# Substitutions in a minibinder against a DUF2442 domain-containing protein

The target was a DUF2442 domain-containing protein from Gammaproteobacteria.

Target sequence: MTSLNSTNFNMSIDVKFAQAFELEIWVKTNAGHRIIQLNSRDEHTAACTDDAPYIECGLDAALHDEEWHTLSGNLAAFVSAISGLTLQKVQSIIVRGNGRVDNITLSP

Starting minibinder sequence: MKEELIKKLKELGKNDREIIELLNGDSIDIIQYSYPESEEDKKEREKFIKELFSDKEISDEEFKEKKLNFLIDFYKSRGKFEFKRFR

Every structure and every change in binding described here was computed, and none was measured.

## K67W

The binder substitution K67W, in helix 4, left predicted affinity about level with the starting design, which remained the running best. Lysine had rested against target W26 and S92 and hydrogen-bonded to the serine. Tryptophan kept the packing without the bond. Elsewhere, binder N24 and G25 gained backbone hydrogen bonds near the target's N-terminus while other contacts lapsed, so gains and losses may have balanced.

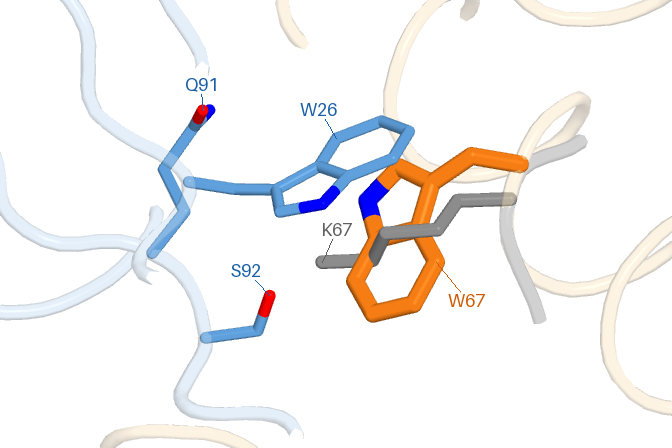
K67W beside target W26, Q91 and S92, with the old side chain gray, the new one orange and the target's residues blue. Dashes in these pictures mark polar contacts in a single prediction; some don't hold up in repeat predictions, and the text doesn't count them.

## I31E

Predicted affinity was far lower with I31E, in the binder's first strand. The isoleucine's backbone had paired with target I93 and V95, as neighboring strands do in a β-sheet, but the glutamate candidate could not be placed reliably. Glutamate favors strands less than isoleucine does and is costly to shield from water, either of which may have undermined the pairing.

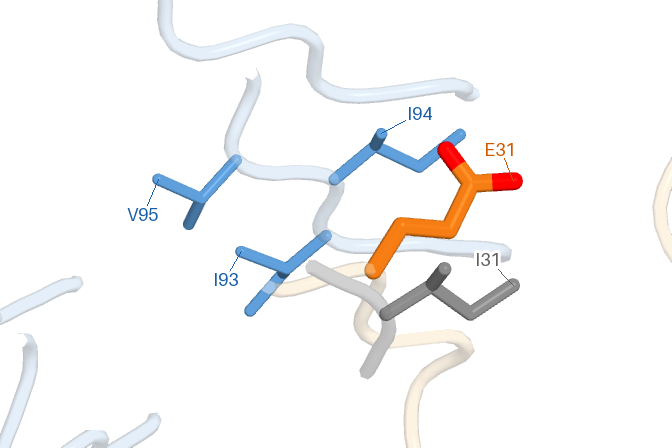
I31E laid onto the earlier design's pose, with target I93, I94 and V95.

## K67M

Methionine in place of binder K67 made little difference to predicted affinity, and it was not kept. Like tryptophan, it lay against target W26 and S92 without lysine's hydrogen bond, which suggested that a long nonpolar surface sufficed here. Binder D29 also lost its backbone bond to target Q91.

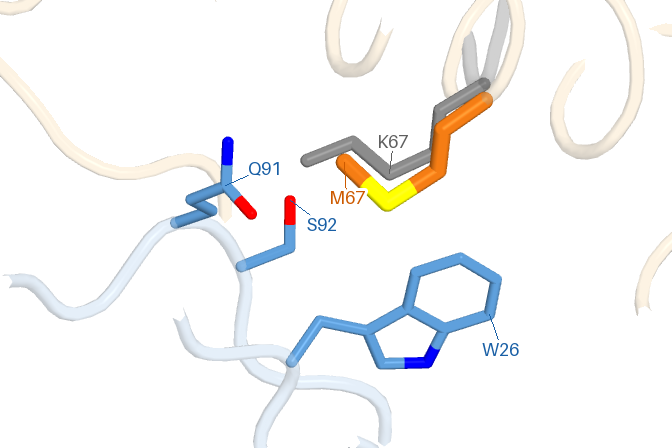
K67M with target W26, Q91 and S92.

## D29P

D29P, in the loop leading into the binder's first strand, gave higher predicted affinity and became the running best. Aspartate had made backbone hydrogen bonds with target Q91 and I93 and had bonded to S92. Proline, which has no amide hydrogen to donate, retained the I93 bond and the packing against S92.

Binder I31 now reached target I94 and binder F86 reached target L106, although binder I28 left target S6. The benefit may have come from this added nonpolar contact or from removing a charge beside the paired strands.

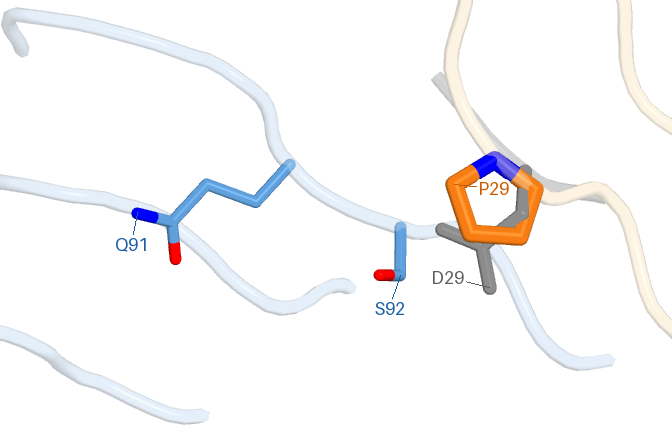
D29P with target Q91 and S92.

## F63I

The candidate carrying F63I, in helix 4, had much lower predicted affinity than the running best. Phenylalanine had spanned target W26 and H33, whereas isoleucine reached only H33. The binder shifted, and its F53 also lost contact with target W26. A shorter, branched side chain apparently could not replace the flat ring.

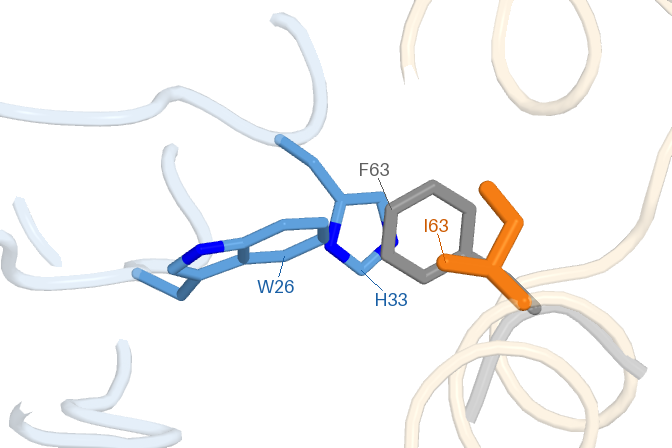
F63I with target W26 and H33.

## F63H

With histidine at binder position 63, predicted affinity was again far lower. The phenylalanine's packing against target W26 and H33 gave way to a complex with no dependable arrangement. Histidine is aromatic but smaller and more polar, so the site seemed to need hydrophobic bulk as well as a ring.

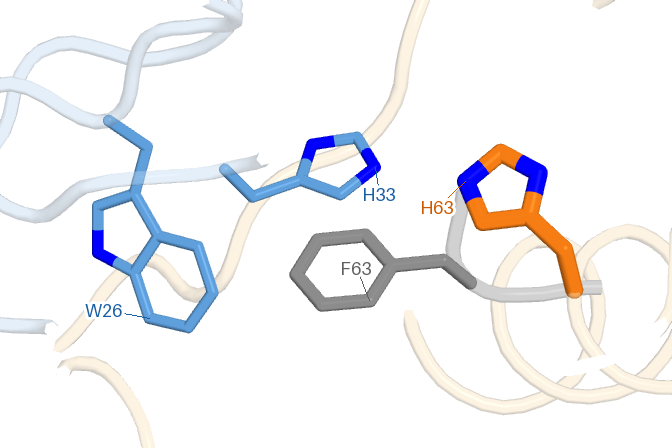
F63H superimposed on the earlier design's pose, with target W26 and H33.

## F53Y

F53Y, in the binder's helix 3, left predicted affinity essentially unchanged and was not adopted. Tyrosine preserved phenylalanine's contacts with target H33, I35 and P53 but not W26, while binder I49 gained contact with target Y54. This patch appeared to accommodate a hydroxyl on the ring.

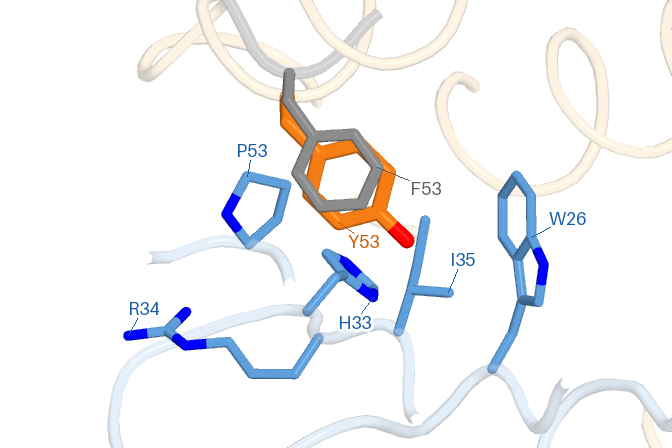
F53Y among target W26, H33, R34, I35 and P53.

## F53K

Replacing binder F53 with lysine lowered predicted affinity sharply. Lysine touched target A52 and P53 and hydrogen-bonded to the A52 backbone, but it gave up the ring's contacts with W26, H33 and I35. A new salt bridge between binder E37 and target R96 did not rescue the candidate, probably because too much nonpolar packing had gone.

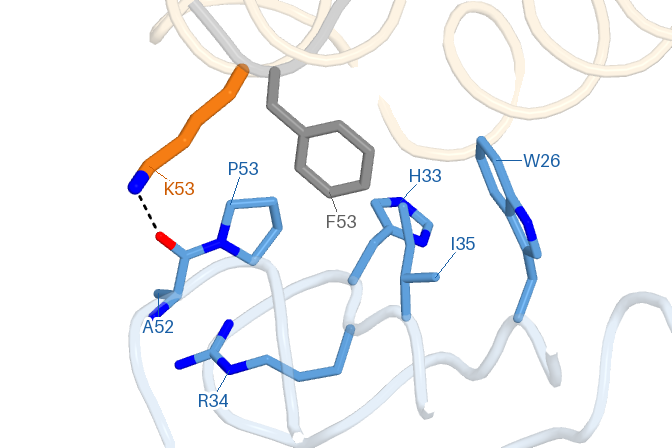
F53K among target W26, H33, I35, A52 and P53.

## K67D

Predicted affinity fell far below the running best with K67D. Binder K67 had leaned on target W26 and bonded to S92, and with aspartate no trustworthy binding mode emerged. Since tryptophan and methionine had been tolerated, the likely trouble was a short, negatively charged side chain where a longer one had covered the target's ring.

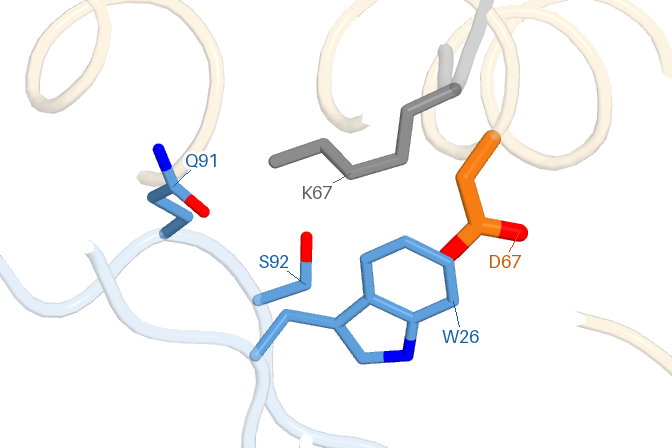
K67D laid onto the earlier design's pose, with target W26, Q91 and S92.

## D60S

D60S, in the binder's helix 4, produced about the same predicted affinity, and the running best stood. Aspartate had formed a salt bridge with target K28 and a hydrogen bond with H33, while serine made no lasting contact. Those polar interactions seemed to add little, as is common where water competes for them.

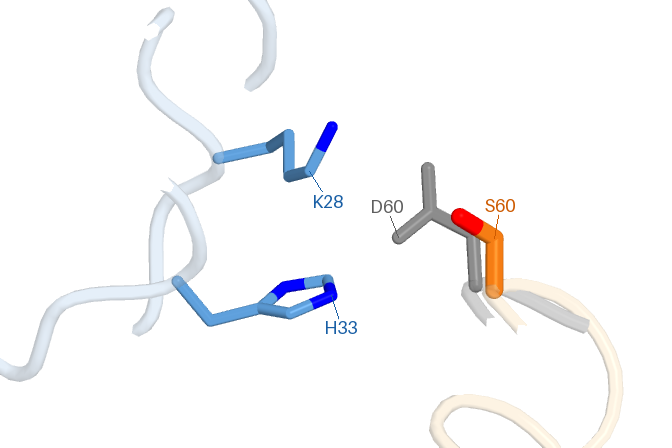
D60S with target K28 and H33.

## D26M

Predicted affinity hardly moved with the binder loop substitution D26M, which was set aside. Neither aspartate nor methionine engaged the target steadily in this background, so the added hydrophobic surface presumably went unused. Binder R87 gained a backbone hydrogen bond to target N8 without evident benefit.

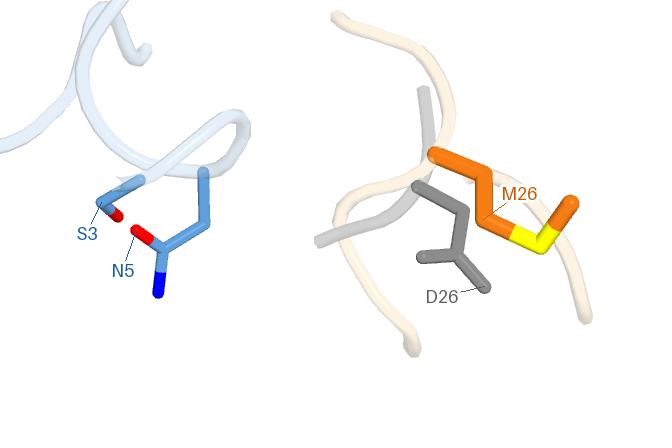
D26M near target S3 and N5.

## P29F

Exchanging binder P29 for phenylalanine gave similar predicted affinity, and proline stayed. The backbone bond to target I93 survived, but the packing against S92 did not. Binder I28 picked up target L106 as binder F86 released T105 and L106. Because phenylalanine did about as well, the earlier gain may have owed more to removing aspartate than to proline's rigidity.

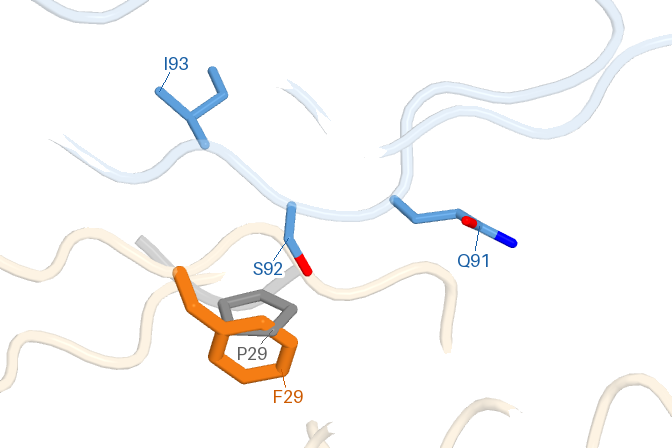
P29F with target Q91, S92 and I93.

## D60I

Isoleucine at binder position 60 brought much lower predicted affinity. Aspartate had engaged target K28 and H33, but this candidate's placement was too uncertain to assign contacts. Serine had shed the same interactions harmlessly, which pointed to isoleucine itself: its β-branched, hydrophobic bulk may have suited neither the helix nor the polar surroundings.

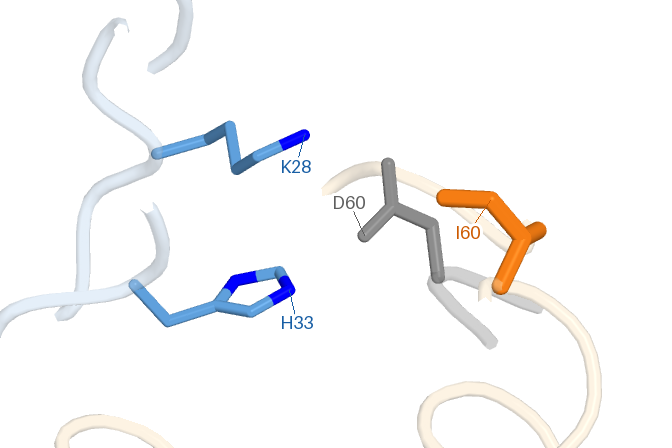
D60I superimposed on the earlier design's pose, with target K28 and H33.

## L52R

L52R, in helix 3, lowered predicted affinity greatly. Leucine had lain against target W26, whereas arginine found no stable partner. The binder shifted, and its F53 lost target H33 and I35. New contacts, including a salt bridge from binder D60 to target K89, did not compensate. The charge probably disrupted the nonpolar cluster around target W26.

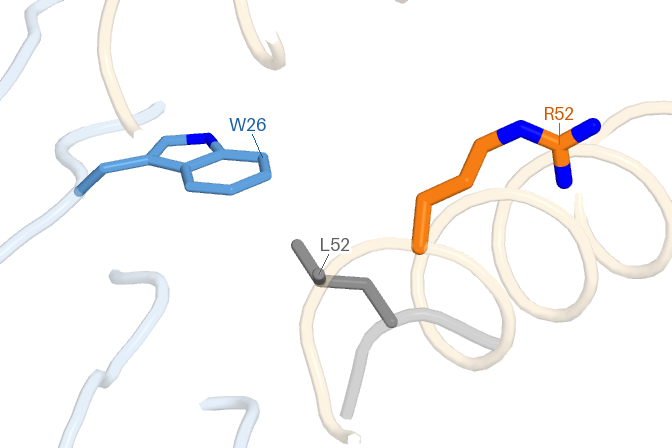
L52R beside target W26.

## F63K

For F63K, predicted affinity was far lower. Where the binder's phenylalanine had covered target W26 and H33, lysine only grazed H33. Binder I31 also lost target I94, though binder Q32 gained target V95. Together with isoleucine and histidine, this result suggested a need for a large hydrophobic ring.

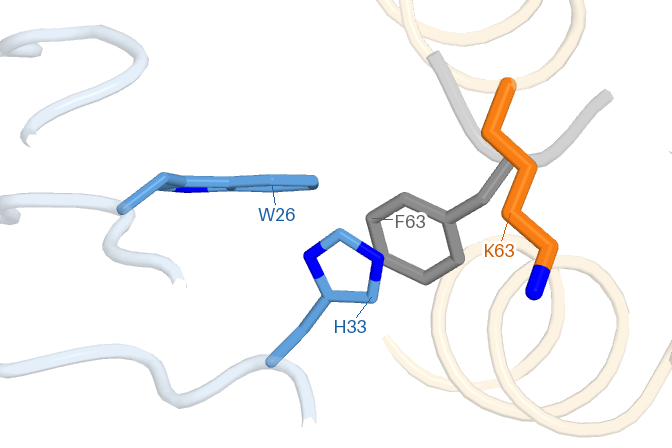
F63K with target W26 and H33.

## G25P

Predicted affinity was higher with the binder loop substitution G25P, which joined D29P in the running best. Glycine's backbone had hydrogen-bonded to target N5, and proline's bonded to target K89 instead. Binder D26 gained a salt bridge to that lysine, and binder I28 and Q32 met target S6 and V95, respectively, while binder I31 left target I94. Proline restricts a backbone that glycine leaves flexible, and it may have held the loop toward K89.

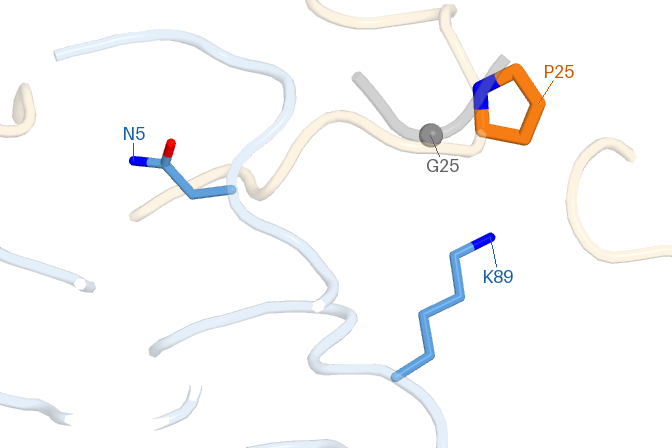
G25P with target N5 and K89.

## E46A

E46A, in the binder's helix 3, roughly matched the new running best in predicted affinity and was not carried forward. Glutamate and alanine each merely brushed target Y54, consistent with a peripheral position where the charge contributed little.

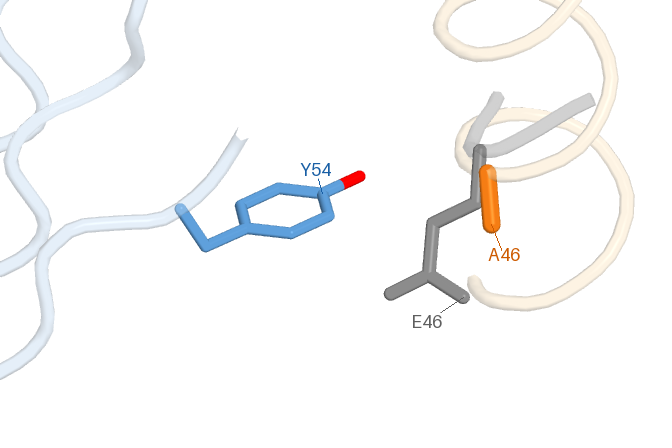
E46A near target Y54.

## D26N

Asparagine in place of binder D26 left predicted affinity much as it was, so aspartate remained. The salt bridge with target K89 became a hydrogen bond, and binder F86 gained contact with target T2. A neutral partner seemed adequate for K89, making the salt bridge alone an unlikely explanation for the benefit of G25P.

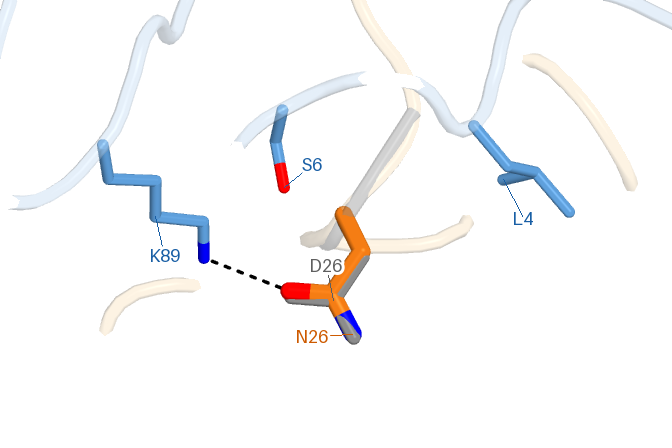
D26N with target L4, S6 and K89.

## Q32W

With Q32W, in the binder's first strand, predicted affinity was much lower. Glutamine had touched target V95 and hydrogen-bonded to the backbone of G97 and G99. Tryptophan kept V95 and the G97 bond and spread across G99, R100 and V101, but lost the G99 bond. Binder I30 and K84 parted from target I93 and V101, respectively, while other packing appeared. These mixed changes did not clearly explain the drop, although the target loop may have preferred a slender polar amide.

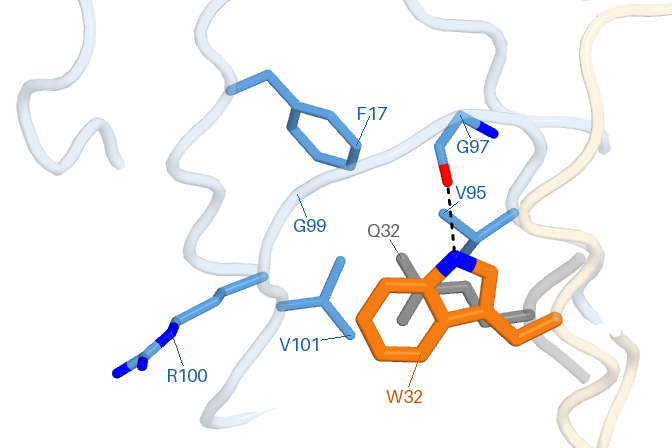
Q32W among target F17, V95, G97, G99, R100 and V101.

## The design with G25P and D29P

The best design overall carried G25P and D29P. Its predicted affinity was far higher than that of the starting design, and its interface was modelled with confidence.

Final sequence: MKEELIKKLKELGKNDREIIELLNPDSIPIIQYSYPESEEDKKEREKFIKELFSDKEISDEEFKEKKLNFLIDFYKSRGKFEFKRFR

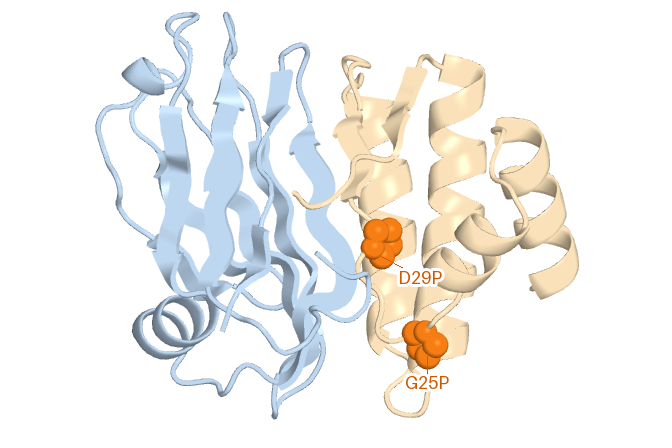
The whole final complex, with the target pale blue, the binder pale orange and the side chains introduced by G25P and D29P as orange spheres.

## What the predictions favored

The predictions favored a binder whose residues 29 to 33 paired, backbone to backbone, with the target from I93 to G97. Isoleucine was strongly preferred to glutamate at binder position 31, and glutamine to tryptophan at 32. In the preceding loop, proline improved on glycine at 25 and on aspartate at 29, where phenylalanine served about as well. Binder I28, I30 and F86 supplied further packing but were never varied.

The other anchor was the target patch of W26, H33 and I35. There the predictions favored binder F63, phenylalanine or tyrosine at 53, leucine at 52, and a long side chain with nonpolar surface at 67. The substitutions to avoid were isoleucine, histidine or lysine at 63, lysine at 53, arginine at 52 and aspartate at 67.

The binder's acidic residues at 26, 46 and 60 could each be neutralized with little change in predicted affinity, although position 60 accepted small, polar serine and not isoleucine. Overall, the predictions favored preserving strand pairing and hydrophobic cover around target W26 over preserving any particular salt bridge.